User: The target is a CMP/dCMP-type deaminase domain-containing protein.

Target sequence: MADETIVLNQLDEARLARQLKWDRRFLEIAQKVADWSKDPSTKVGTIIIDRNNRLVSTGYNGFPQGVLDLPERYNDRNAKYSMIIHSELNAIIFAKRDLRGYTLYSYPLQPCDRCAGPIIQTGIKRCVAPPCPPDKDTRWQKSFQVAQTMFKEAGVRLDLIELSPKYLGGISA

Starting minibinder: MSEQRKNVMRGMVIYLVEEGFSKKKAKRIVKKYAKKLEKVGDDNEFRQKMYAKLGRIIKELQEEQQ

Folding the sequences together gives this model.
């Protein structure tokens, strides 16, 4: 019942293989976008893909445009937490278009609970990210569980796809 | 095994073969990981957990082919 209402067509094996191929490619692009972040400890990148596999937006975590990127702000947890904009929100805002039915890719982590709400409200139908590493802080794990619950209830498909261990470098606590 | 789970397993093997891995070895290793998830009742959860293991599956294949 629930599987039928998630608008999940039964995919044949060839379509699933092609989807995995494109998902890996798009996660690699999100990884490259993450490298542009000036956050020295946590670099996150997001891309948004339309229904025809075209890239329509990118975003990385950072301070809003015009807010000074002073290194001491990135090294001060309170200042950073207050000023930082998540990569997902930046990608949504910079898209400047209707996102209904689109797919969001984030790297190296899935959207958190704070970003899940905005993602749902855009009409994005699918999110793709690597799984959370098992050694992450329990606060991260709880946030991701809340986001997963929100996505499931709203009918947003979340696929956690592990890249090769060679591609998982750069995640920092 | 449900048709959805069979499609996930076969799709992963096709993907791995296109990445240059042996079909025989890819089938064996994909089946190994799928067996660890045989008690998962929800087909979507099965797919998600199999996808979450793709990097480990690739690493194991790389090690066997070296």
């Amino acid at each position: 019942m629930a599987d039928e209402t998630i608008v999940l067509n039964q995919l044949d094996e060839a379509r699933l293989a092609r989807q995995l191929k494109w998902d890996r490619r798009f996660l690699e692009i999100a990884q490259k976008v993450a490298d542009w972040s000036k956050d020295p400890s946590t670099k996150v990148g997001t891309i948004i893909i339309d229904r025809n596999n075209r890239l329509v937006s990118t975003g990385y975590n950072g301070f809003p445009q015009g807010v000074l990127d002073l290194p001491e702000r990135y090294n001060d947890r309170n200042a950073k937490y207050s000023m930082i904009i998540h990569s997902e929100l930046n990608a949504i805002i910079f898209a400047k278009r209707d996102l209904r039915g689109y797919t969001l890719y984030s790297y190296p982590l899935q959207p958190c609970d704070r970003c899940a709400g905005p993602i749902i409200q855009t009409g994005i139908k699918r999110c793709v990210a690597p799984p959370c590493p098992p050694d992450k802080d329990t606060r991260w794990q709880k946030s991701f569980q809340v986001a997963q619950t929100m996505f499931k209830e709203a009918g947003v498909r979340l696929d956690l796809i592990e890249l090769s261990p060679k591609y998982l470098g750069g995640i920092s606590a | 095994m449900s048709e959805q789970r069979k499609n996930v397993m076969r799709g992963m093997v096709i993907y791995l073969v296109e990445e240059g891995f042996s079909k025989k070895k890819a089938k064996r290793i994909v089946k190994k990981y799928a067996k660890k998830l045989e008690k998962v009742g929800d087909d979507n959860e099965f797919r998600q957990k199999m996808y979450a293991k793709l990097g480990r599956i690739i690493k194991e294949l790389q090690e066997e082919q070296q």

Reply: Every structure and binding effect here, however plausible, is computed rather than measured.

User: Is binding better after R47Y and A52R, or not?

Reply: Not. It's predicted to be far worse, with no reliable pose. The binder's R47 forms a salt bridge with target D159, while A52 sits against P131 and hydrogen-bonds to L160, backbone to backbone. Arginine may be too bulky at 52, though the mutations aren't tested separately.

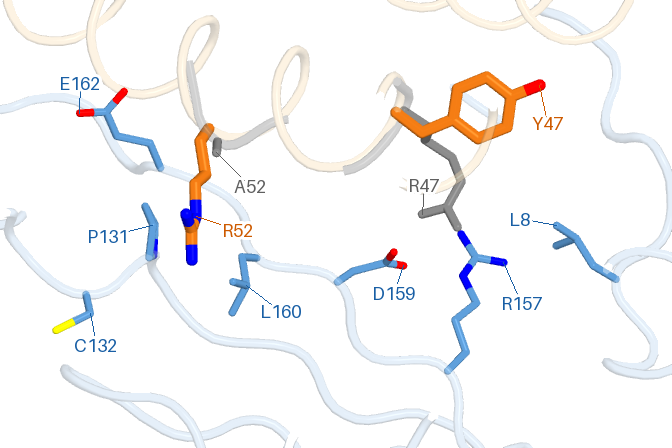
R47Y and A52R overlaid on the reference pose near target D159 and P131, with old side chains gray, new ones orange and target residues blue. Throughout, dashed lines are the polar contacts of just the one model drawn; some don't hold up in repeat predictions, and the text doesn't count them.

User: Is the mutant with E19Y and N44K a gain or a loss?

Reply: Seemingly a large loss: the model finds no convincing placement. Tyrosine cannot keep the salt bridge from binder E19 to target R24, a plausible cause since N44 has no steady contact.

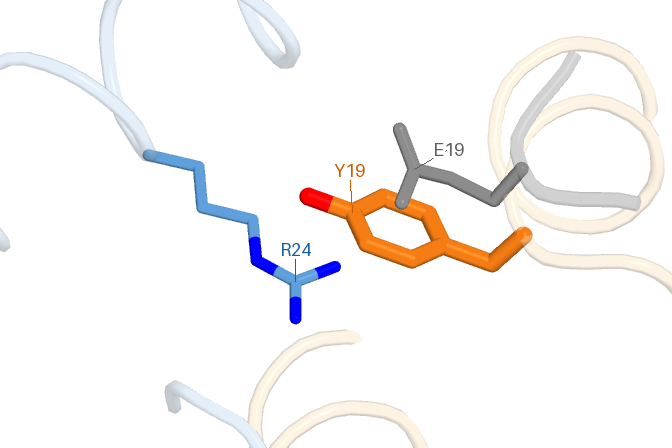
E19Y overlaid near target R24.

User: Were the binder to carry A52R and R56N, how would it fare?

Reply: Likely far worse than the reference, and its pose is uncertain. Arginine again takes the close-fitting position 52, while asparagine gives up R56's salt bridge to target E162. Either could be responsible.

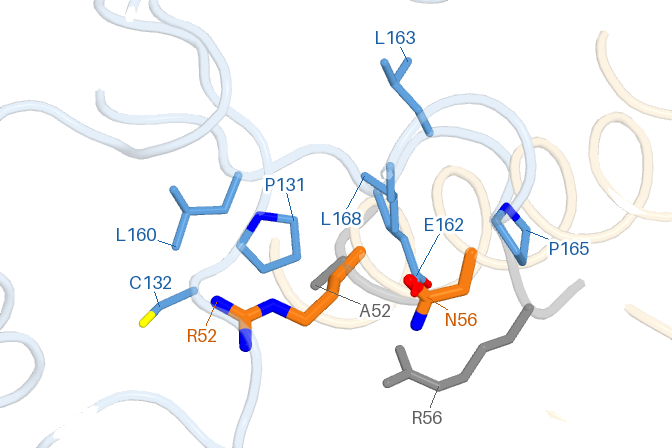
A52R and R56N overlaid near target P131 and E162.

User: Are E3M, Y15L, N44L and I58V an upgrade?

Reply: No, a steep predicted downgrade, without a dependable pose. Of these binder residues, only Y15 is well engaged, lying against target A17, L20 and K21 and hydrogen-bonding to R24. Leucine lacks its ring and hydroxyl, making Y15L the main suspect.

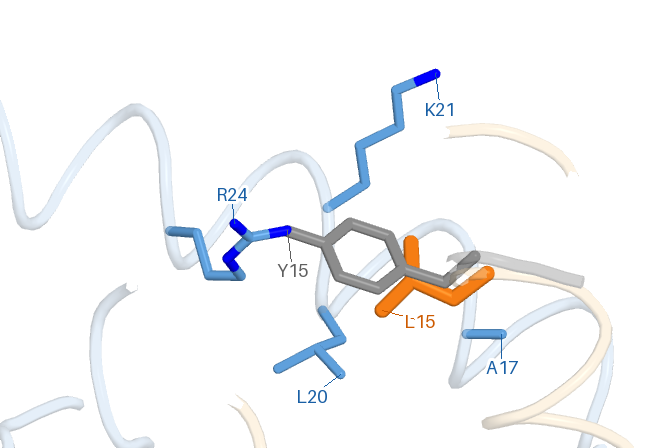
Y15L with target A17, L20, K21 and R24.

User: Is binding better after N7I, R47M and K49L?

Reply: No, it's modelled as much worse, with no settled pose. The binder loses the side chains that bond to target L11's backbone (N7) and pair with D159 (R47), while K49 has no steady contact. Blame can't be assigned to one mutation.

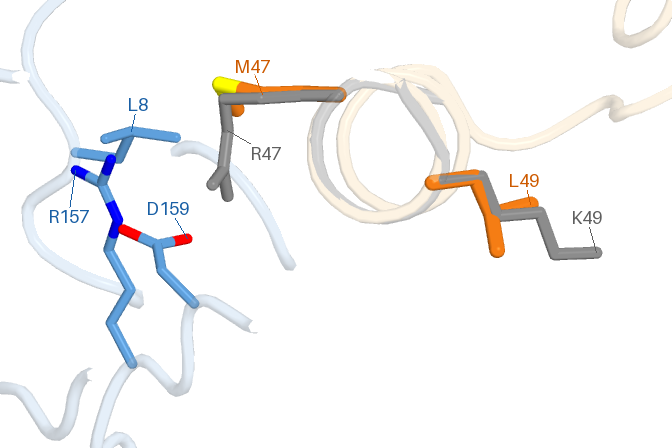
R47M and K49L overlaid near target R157 and D159.

User: Would you call R10K with G11E a gain or a loss?

Reply: A heavy loss in the prediction, which cannot place the binder confidently. Its R10 pairs with target E13, and G11 grazes E13, L16 and A17. Lysine keeps the charge, but glutamate may crowd that helix and repel E13.

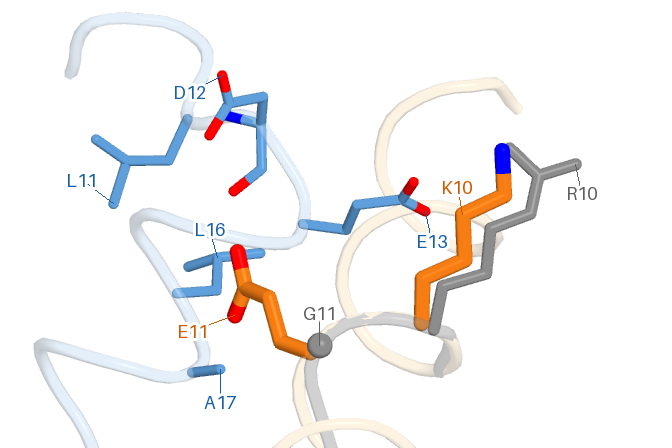
G11E and R10K overlaid near target E13, L16 and A17.

User: How would the binder fare with Y51F and A52V?

Reply: Likely far below the reference, with no trustworthy pose. Its Y51 rests on target L20 and I161, and A52 on P131. Removing a hydroxyl and adding two methyls are modest changes, and the contacts don't explain the result.

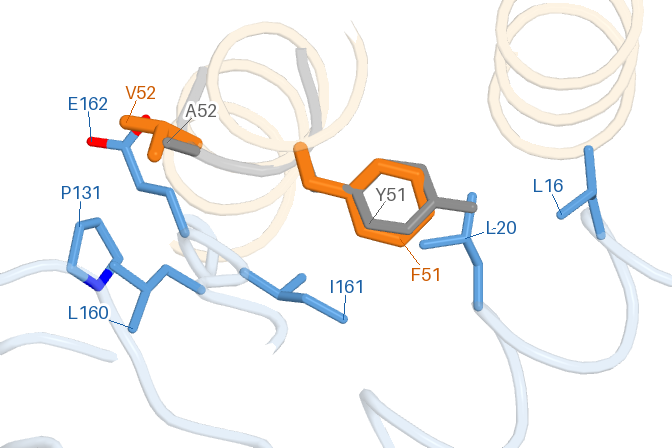
Y51F and A52V overlaid near target L20, I161 and P131.

User: Is the mutant with V8I, L54D and G55K an upgrade?

Reply: No, a major computed downgrade that leaves the pose unresolved. Binder V8 brushes target L16, L54 brushes L20 and I161, and G55 hydrogen-bonds through its backbone to E162. Aspartate probably suits those leucine and isoleucine neighbours poorly, and lysine may obstruct glycine's close approach.

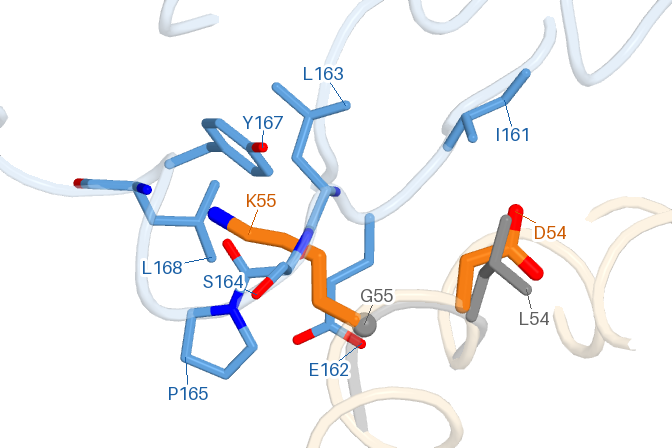
G55K and L54D overlaid near target I161 and E162.

User: Is binding better after G11A and Y51L, or not?

Reply: Not. It's predicted to be worse, and the placement is doubtful. Alanine adds a methyl facing the target helix, while leucine shrinks the side chain over target L20 and I161. Their effects can't be separated.

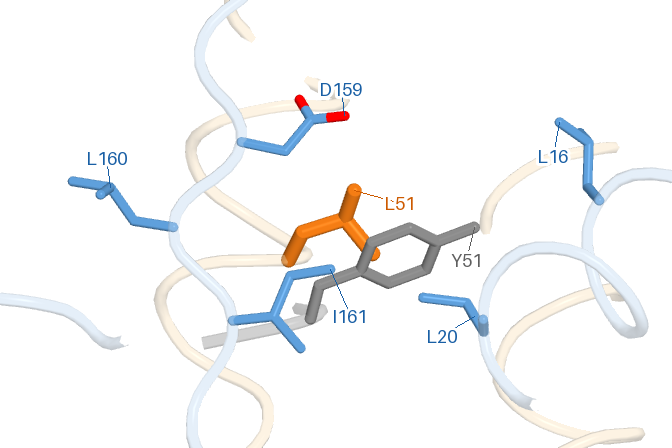
Y51L with target L16, L20 and I161.

User: Are N7H and A52V a gain or a loss?

Reply: Seemingly a gain, and this mutant becomes the reference. Binder H7 trades the hydrogen bond to target L11 for packing against D12 and E13. V52 contacts P131 and L160, but its backbone bond to L160 goes, as does one bond each from G55 and R56 to E162. The new packing may outweigh those losses.

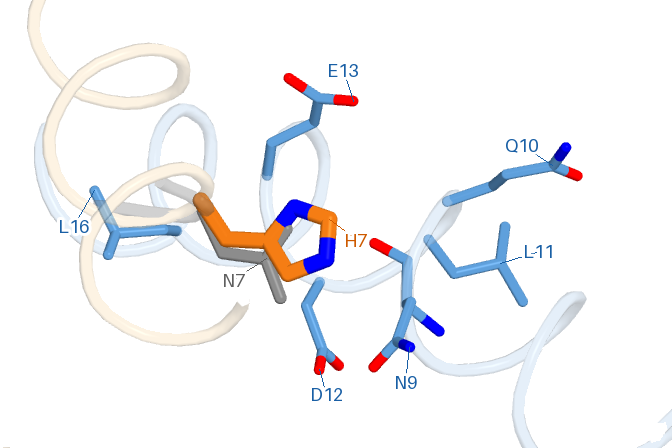
N7H with target L11, D12 and E13.

User: Were the binder to carry G11S and K59Q, how would it compare?

Reply: Likely far worse than the reference, with no reliable pose. Binder K59 has no steady contact, so suspicion falls on serine, which may not fit against target E13, L16 and A17.

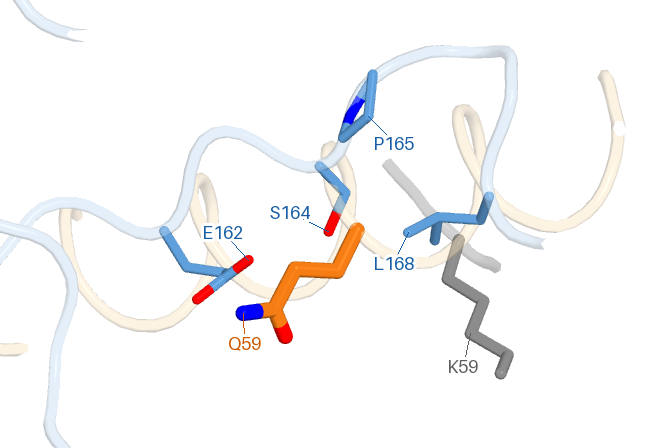
K59Q overlaid near target E162, S164 and P165.

User: Is R10K with E18Q an upgrade?

Reply: No, a sharp predicted downgrade, and the placement is uncertain. Binder R10 lies against target E13, while E18 only skims K21. Lysine may not replace arginine's broad, flat tip, though losing E18's charge could also matter.

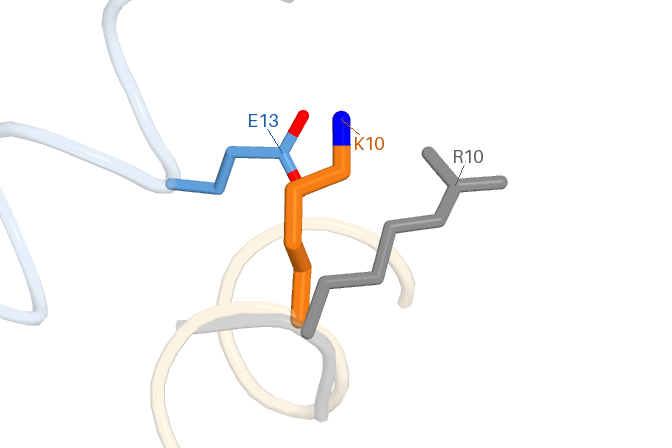
R10K overlaid near target E13.

User: Is binding better after H7I, L37A and V52A?

Reply: Far better, the prediction says, making this the new reference. Binder I7 keeps the packing on target D12 and E13, and position 37 stays off the interface. With alanine back at 52, G55 and R56 regain their hydrogen bonds to E162. The smaller residue may let helix 3 settle closer, though no mutation is isolated.

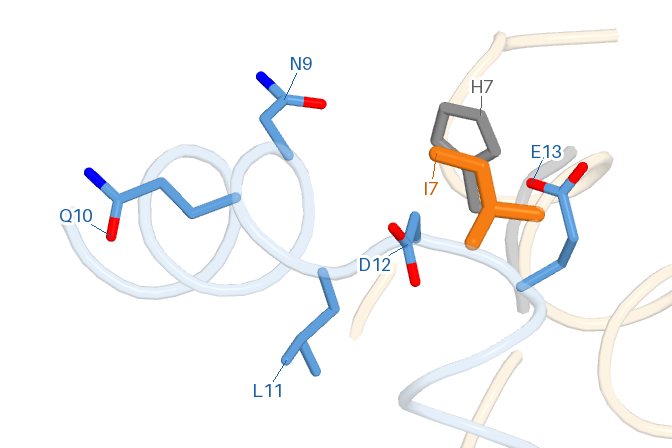
H7I with target D12 and E13.

User: Do Q4P, K53Q and L54E amount to a gain or a loss?

Reply: Seemingly a large loss. Binder P4 drops the hydrogen bond to target N9, Q53 still just grazes E162, and E54 presses on I161. I58 gains contact with Y167, but G55 loses a bond to E162 and K59 leaves P165. Proline may disturb helix 1, and a charge against I161 is probably costly.

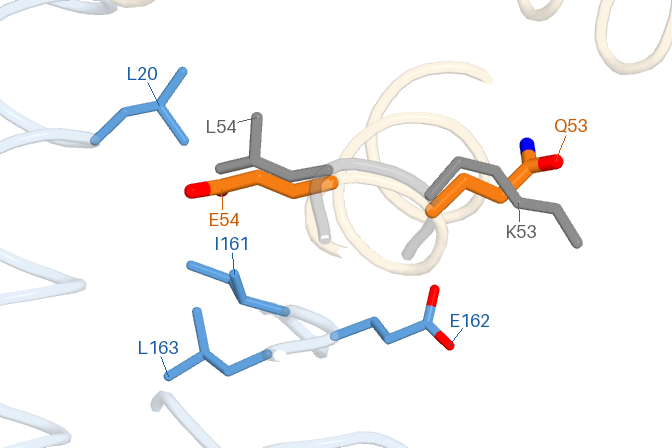
L54E and K53Q with target L20, I161 and E162.

User: How would the binder fare with R47Y, K49L, Y51L and I58A?

Reply: Likely better than the reference, so all four carry forward. Binder Y47 gives up the salt bridge to target D159 but escapes repulsion from R157, rests on L8 and D159, and hydrogen-bonds to Q19, R157 and D159. L51 keeps D159 and I161 but releases L16 and L20, and L54 now meets L20. Positions 49 and 58 have no steady contacts, while Q48's bond to L160 and K59's contact with P165 go. Y47's network is a plausible source of the gain, but R47Y and Y51L both appear in poorer mutants too, so context matters.

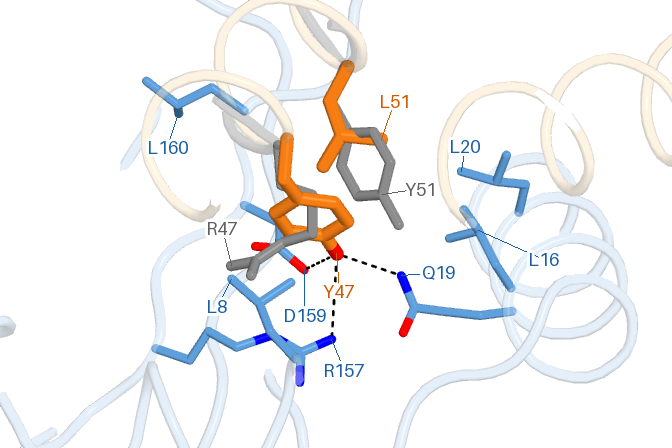
Y51L and R47Y with target L8, Q19, L20, R157 and D159.

User: Are G11N and R56K an upgrade?

Reply: No, a severe computed downgrade, with no convincing pose. Asparagine may crowd the target helix at binder position 11, and lysine may not reproduce R56's fit against target E162.

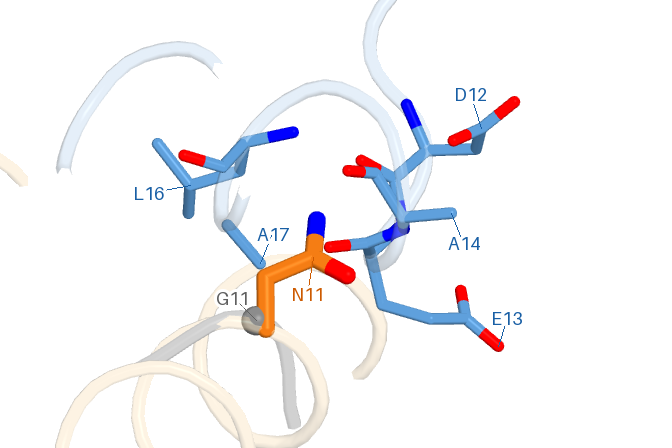
G11N overlaid near target E13, L16 and A17.

User: Which design is best overall, and what does this target want?

Reply: The best carries N7I, L37A, R47Y, K49L, Y51L and I58A. It is predicted to bind far better than the start, with a confidently modelled interface.

Final sequence: MSEQRKIVMRGMVIYLVEEGFSKKKAKRIVKKYAKKAEKVGDDNEFYQLMLAKLGRIAKELQEEQQ

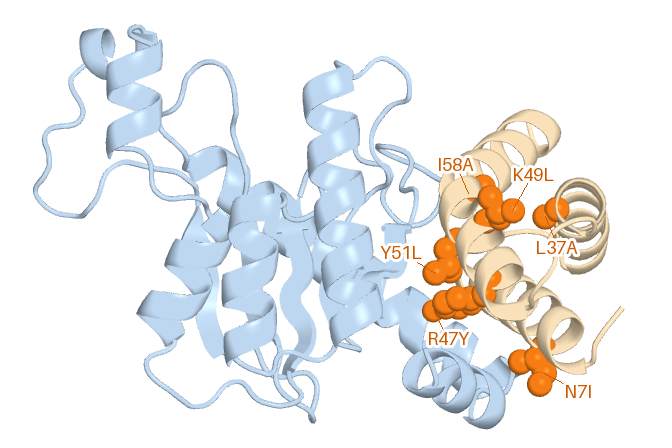
The final complex, with the target pale blue, the binder pale orange and side chains that differ from the start as orange spheres.

The predictions favor two gripping helices, although every mutant combines mutations, so each preference is an inference. On binder helix 1, they favor nonpolar I7, V8 and I14 along target D12 to A17, and aromatic Y15 over L20 and K21. R10 and E19 supply opposite charges for target E13 and R24. Position 11 seems to need glycine, since every mutant with a side chain there fares worse.

On binder helix 3, they favor Y47 and Q48 for hydrogen bonds around target R157 to D159, and leucines at 51 and 54 against I161 and L20. Small A52 and G55 allow backbone bonds to target L160 and E162, and R56 adds a salt bridge to E162.

They disfavor long side chains at binder positions 52 and 55, acids at 54, and replacing R10, E19 or R56, even with lysine standing in for arginine.